Engineer: Which surface of the target does this nanobody cover?

Analyst: The target is an ATP-binding protein from Actinomycetes, and the nanobody covers the edge of a beta sheet with its neighbouring helices and loops. All structures here, and all verdicts on whether a change strengthens, weakens or maintains binding, are computed rather than measured.

Engineer: Here are the sequences, numbered sequentially along each chain rather than by an antibody scheme.

Target: MTEQTGTRELEEITSDDTLEHVHALLADLLRTCPVGDMDAMQFELALAEIGANIIEHARDGSTVHLRLEVEVTPDRIEARYRDDGHPARVDLDAVSLPEDVAERGRGLAIAVRVLDELSYRRSDGHNLWRLVRNRTA

Starting nanobody: QVQLVESGGGLVQPGGSLRLSCAASGSTSGINLMGWYRQAPGEQRESVASMNRDGTENYADSVKGRFTISRDNAKNTVALQMNSLKPEDTAVYYCHALRTWDEELRTYWGQGTQVTVSS

In silico complex, binder last:
Amino acid sequence: MTEQTGTRELEEITSDDTLEHVHALLADLLRTCPVGDMDAMQFELALAEIGANIIEHARDGSTVHLRLEVEVTPDRIEARYRDDGHPARVDLDAVSLPEDVAERGRGLAIAVRVLDELSYRRSDGHNLWRLVRNRTA
Amino acid sequence: QVQLVESGGGLVQPGGSLRLSCAASGSTSGINLMGWYRQAPGEQRESVASMNRDGTENYADSVKGRFTISRDNAKNTVALQMNSLKPEDTAVYYCHALRTWDEELRTYWGQGTQVTVSS
């Protein structure tokens, strides 16, 4: 039996470097727990888009703590973002627009299209995002 | 907690038509986007068509002019009229919904319905 389960996490105050750190975290995890190229690429795209959304909402000068956990199992790739920034305003129009015309909401629309599950909720002063992509053989 | 139930799949000859329907039930307030995806064996799932609550439609290039999405917001149903079907349209078709509320977002899927285009 080959075990293909792994987890990585990061926790930091958001900055202009945070997306690079997110990409590096995922790359390191996938080096030890390989997945199919399309699944890896699509998940990374969605992960970065949600991450960029979190970082953009922190631009009002407030200090935002971000925690990210990413897990690979035989069945799926899953990520959970947690941040203490302002509530994410889910822009219904931006989510609904074609990706080629929506500047602000384009990332969220991409994530909705490529993920098997995407959820967001606000709880106890924290934003909680969950991203799941099922793996294909 | 939204449940999506598809219907209308089946076997049809090339050039034929089928109409898929999907009904949402449960906590259906705030359903913004409804649509259809499909997945053929060994392929990645792909978007086929979607419609938001205000009626804005999107179609994959491969189905434009042949498929038409429609939606009844009061009944929380979405339908896909598929005309001029080709063998390459053979796939499991999944209903998809995006529910948004002020500070909440979640996606939902149906279990899928098989469409087979074969002579």

Each round modifies the best design so far, the template. What comes of the replacements T100S, D102L and L105V, together in the binder's CDR3 loop?

Analyst: Predicted affinity is about the same, so the template stays. Binder positions 100 and 102 lose touch with target V90. V105 keeps the backbone hydrogen bond to target Y120, but as the pose shifts it trades target V90, L108 and L118 for L92. The individual effects cannot be separated.

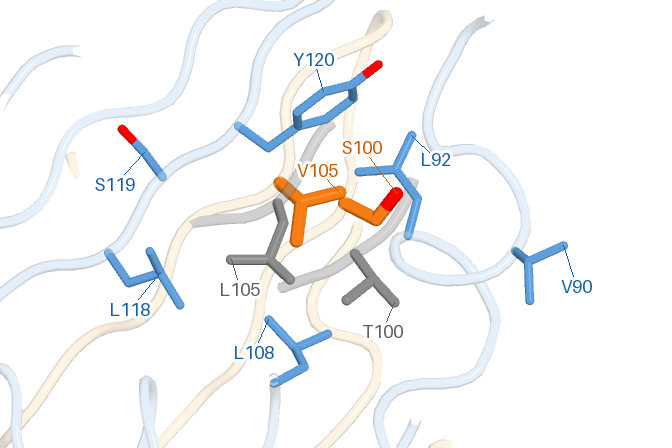
Binder replacements L105V and T100S near target V90, L92 and Y120, with old side chains gray, new ones orange and target residues blue. Here and below, any dashes link polar atoms that lie close in one sampled model; only those that persist from model to model count as bonds in the text.

Engineer: What about T107K, also in CDR3?

Analyst: It ranks level with the template and is not kept. Like threonine, the lysine pairs its backbone with target L118. In a shifted pose it gives up another hydrogen bond to L118 and reaches the backbone of target V112 and L115, perhaps an even exchange.

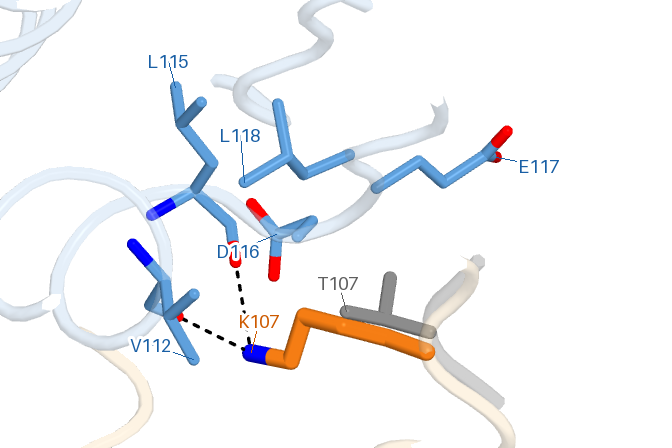
Binder T107K beside target V112, L115 and L118.

Engineer: And T100L, D102E and L105S together?

Analyst: That set is expected to reduce affinity sharply and is dropped. No reliable binding pose emerges. In the template, binder L105 rests against target V90, L108 and L118, so a small polar serine may forfeit hydrophobic packing, though the other replacements could contribute.

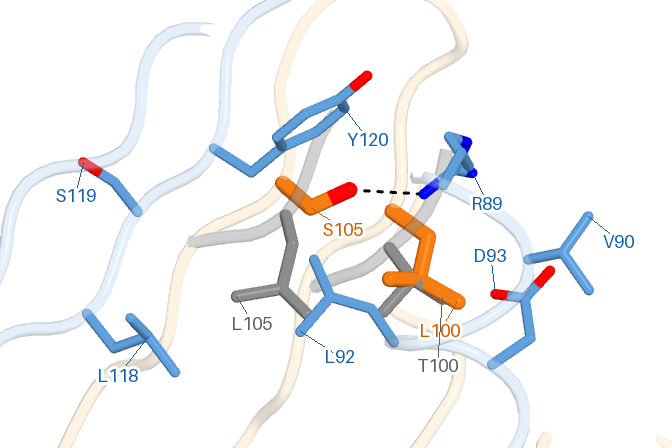
Binder L105S and T100L near target V90, L118 and Y120.

Engineer: How does T107D fare?

Analyst: It ranks far worse, and T107 stays. The threonine hydrogen-bonds to the backbone of target L118, while the variant cannot be placed with confidence. Since lysine is tolerated, a plausible cause is repulsion between the aspartate and nearby target D116 and E117.

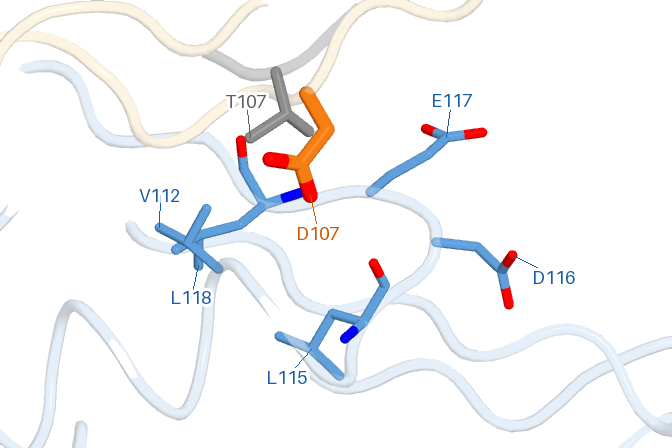
Binder T107D laid onto the template's pose, near target D116, E117 and L118.

Engineer: What does N52S do in CDR2?

Analyst: Predicted affinity hardly moves, leaving the template as it is. The asparagine only grazes target S96 and serine finds no lasting contact, so there seems little to lose or gain.

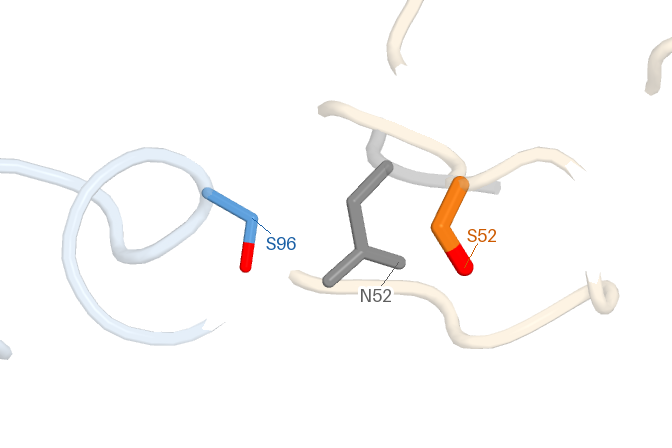
Binder N52S next to target S96.

Engineer: What happens with L98G in CDR3?

Analyst: It is expected to hurt badly and is discarded. Binder L98 lies against V112 on a target helix, and the glycine variant has no dependable pose. Glycine removes that hydrophobic side chain and may also loosen the base of the loop.

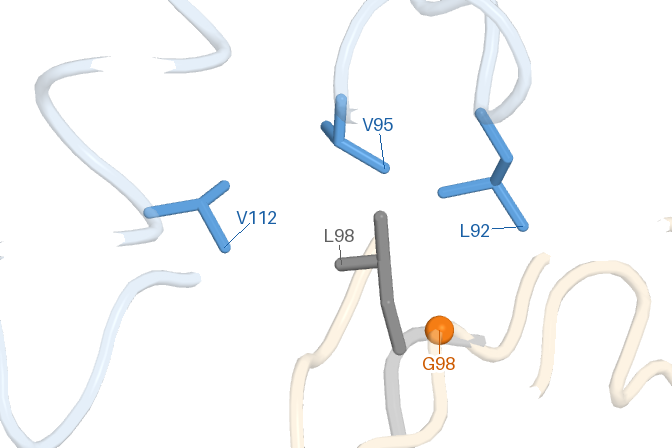
Binder L98G with target L92, V95 and V112.

Engineer: And L105K?

Analyst: Predicted affinity decreases, so leucine remains. Lysine keeps the backbone bond to target Y120 but leaves V90, L108 and L118 to touch L92 and form a salt bridge with D93. The pose shifts, and binder R45 loses its salt bridge to target D116. The new charge pair apparently cannot repay those losses.

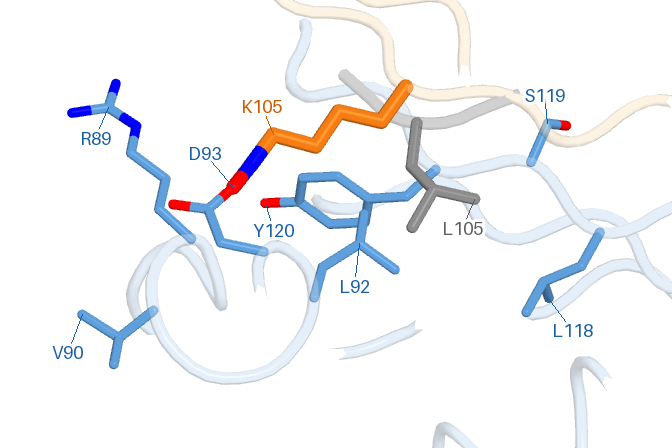
Binder L105K among target V90, L92, D93 and Y120.

Engineer: How does N32E in CDR1 compare?

Analyst: It ranks about the same and is not adopted. Either side chain leans on target L92. Elsewhere, binder N58 gains contact with target S96 and P98 while binder L98 leaves target V112, changes that may offset each other.

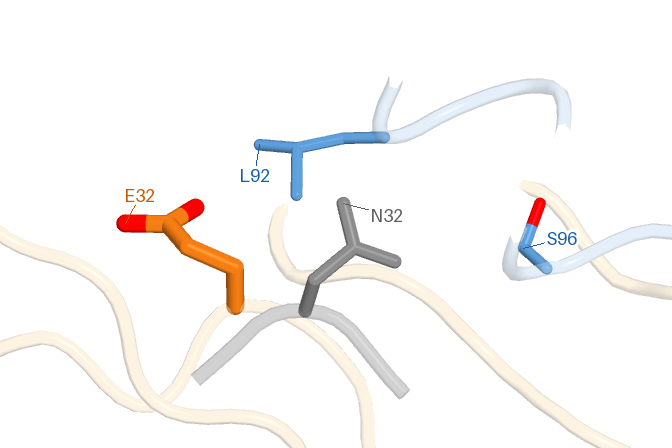
Binder N32E near target L92 and S96.

Engineer: Suppose a round spans the three CDRs, with N32Y, R53Y and L98P.

Analyst: Predicted affinity decreases steeply, and none is retained. The variant has no trustworthy pose. In the template, binder N32 meets target L92, binder L98 meets target V112, and binder R53 has no steady partner. Proline could distort CDR3, which would fit the sensitivity seen with L98G, but the tyrosines may share the blame.

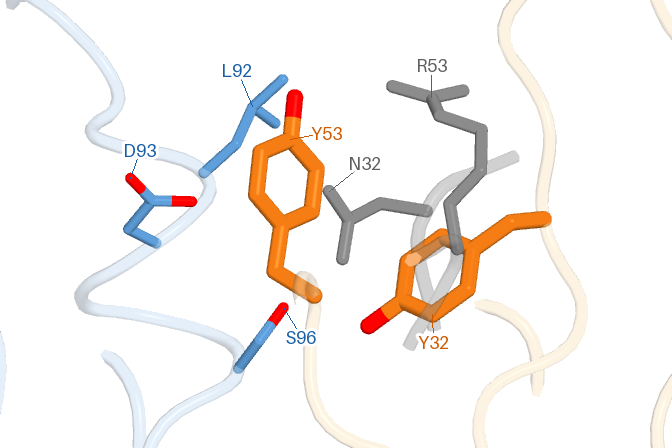
Binder R53Y and N32Y laid onto the template's pose, near target L92, D93 and S96.

Engineer: What about N58T in CDR2?

Analyst: It is expected to leave affinity much as it is, so the template holds. Threonine settles against target P98, where asparagine has no stable contact, but binder L98 loses target V112. An added contact need not mean a net gain.

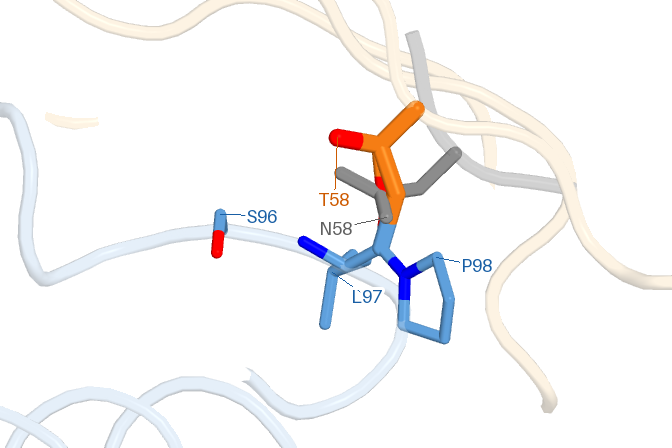
Binder N58T beside target S96, L97 and P98.

Engineer: And N52V?

Analyst: This ranks better and becomes the template. Valine only brushes target D93 and S96, much as asparagine brushes S96, so its own contacts do not explain the gain. The pose shifts: binder L33 and N58 engage target S96, and binder Q44 bonds to target R113, while CDR3 loses packing on target L108 and V112. The benefit may come from this reseating.

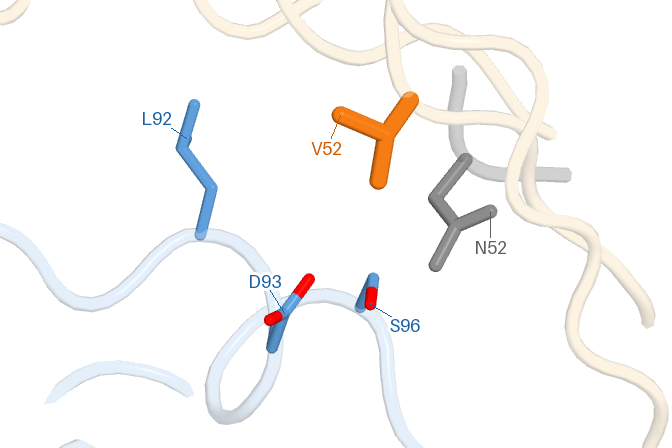
Binder N52V near target L92, D93 and S96.

Engineer: What does L105V do by itself on this template?

Analyst: It is expected to reduce affinity and is set aside. Valine retains target V90 and the backbone bond to Y120, but packs against Y120 instead of L118. It may be too short to fill the space. The neutral opening round also contains L105V, so its cost seems to depend on the surrounding sequence.

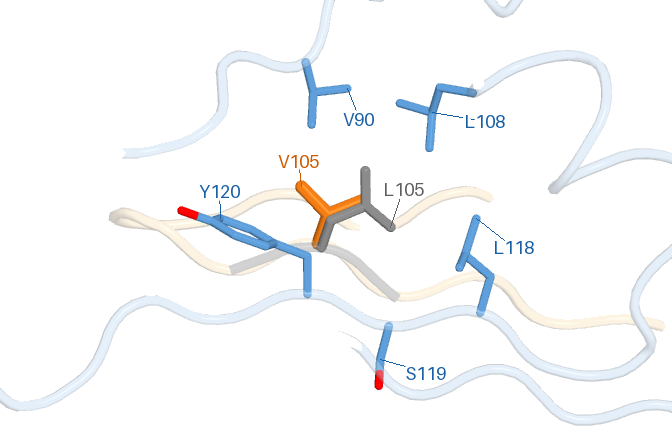
Binder L105V with target V90, L118 and Y120.

Engineer: And L105W?

Analyst: Predicted affinity increases, and W105 joins V52 in the template. Tryptophan preserves leucine's contacts with target V90 and L118 and the backbone bond to Y120, then adds packing against L108, Y120 and W129. Its broad ring probably fills this hydrophobic space between helix and sheet more fully. Binder R106 also gains a salt bridge to target E117.

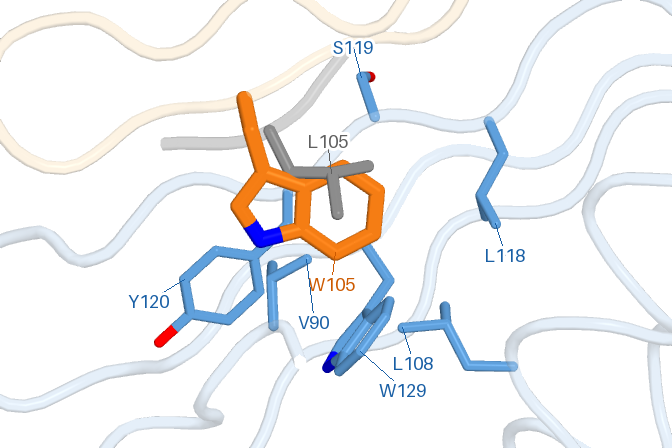
Binder L105W among target V90, L108, L118, Y120 and W129.

Engineer: How do N32E, L98I and W105M fare together?

Analyst: They rank about even with the template, which stays. Binder position 32 still touches target L92. Methionine lacks tryptophan's contacts with target L108 and W129, while binder I98 adds target V112 to the L92 contact that leucine makes in this template. That may compensate, or a long, flexible hydrophobic side chain may simply be adequate at 105.

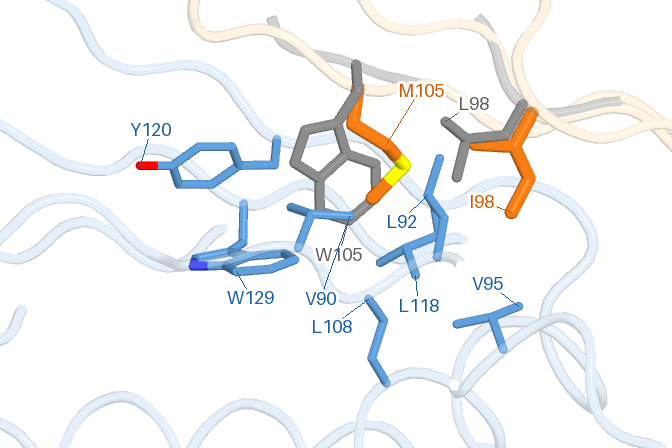
Binder W105M and L98I near target L92, L108, V112 and W129.

Engineer: What about N32G, L98I and T107S?

Analyst: The combination is expected to enhance affinity, and all three enter the template. Glycine reduces the contact with target L92 to a light touch, while isoleucine keeps L92 and adds target V95. Serine retains backbone pairing with target L118, but loses threonine's additional bond there and its packing on target V112. Framework residue S47 of the binder gains hydrogen bonds to target E99. No single replacement can take the credit.

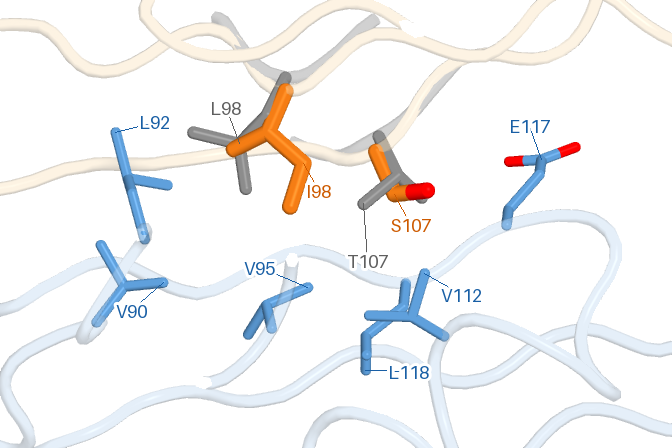
Binder T107S and L98I with target L92, V95, V112 and L118.

Engineer: What is the result of Y59E in CDR2?

Analyst: Predicted affinity is essentially unchanged, and tyrosine stays. Both side chains merely skim target P98, which suggests this position contributes little to the interface.

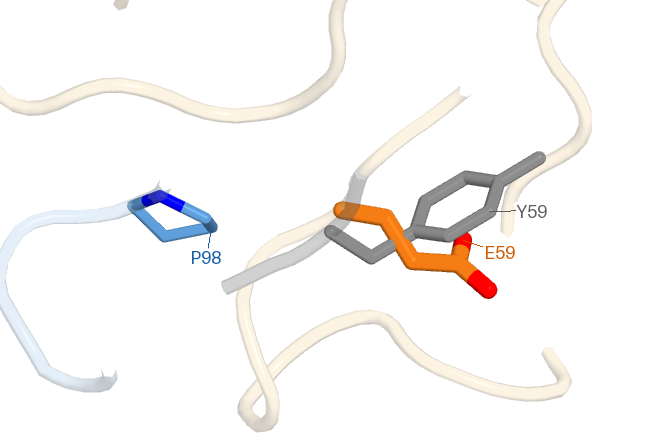
Binder Y59E next to target P98.

Engineer: And S107A?

Analyst: It is expected to hurt, so serine is retained. Both residues pair with the backbone of target L118. Elsewhere, binder H96 loses target V112 and binder W109 gains target R113. The missing hydroxyl may matter for loop shape or solvation, but the direct contacts do not account for the decline.

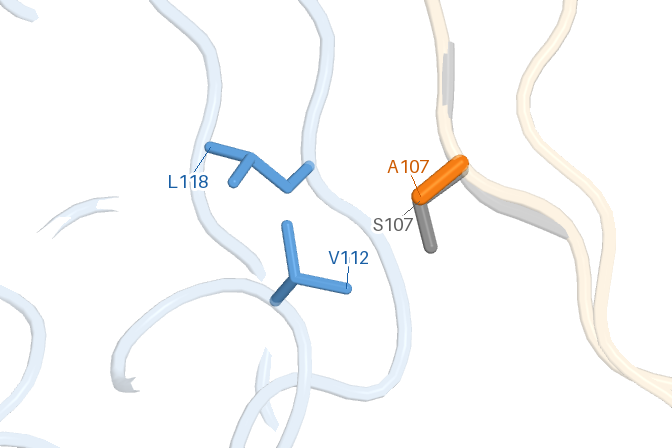
Binder S107A beside target V112 and L118.

Engineer: Which design ranks best overall?

Analyst: The one carrying N32G, N52V, L98I, L105W and T107S. It ranks far better than the start, and its interface is predicted with confidence.

Final nanobody: QVQLVESGGGLVQPGGSLRLSCAASGSTSGIGLMGWYRQAPGEQRESVASMVRDGTENYADSVKGRFTISRDNAKNTVALQMNSLKPEDTAVYYCHAIRTWDEEWRSYWGQGTQVTVSS

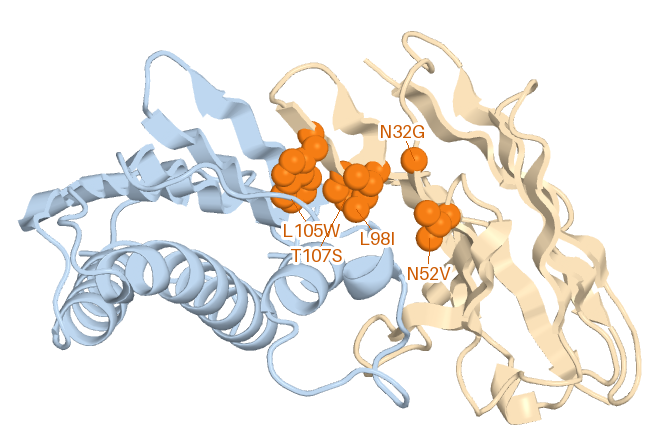
The whole final complex, with the target pale blue, the binder pale orange and side chains that differ from the start as orange spheres.

Engineer: So what does this target want from a binder?

Analyst: The predictions favor a CDR3 that runs along the sheet edge, with binder positions 103, 105 and 107 pairing backbone to backbone with target R122, Y120 and L118. At 105 they favor a large hydrophobic side chain, especially tryptophan, with methionine tolerated in combination. At 107, serine or threonine suits, and lysine is tolerated.

Against the target helices, they favor leucine or isoleucine at binder 98, near target L92, V95 and V112. Valine is preferred at binder 52, where it ends up against target L92, while binder S47, S50 and N58 cover the target stretch from S96 to E99. Binder positions 32 and 59 appear more permissive.

The replacements to avoid, on these predictions, are lysine or valine at 105, aspartate or alanine at 107, and glycine at 98. Serine at 105 and proline at 98 are also suspect, though each appears only alongside other changes.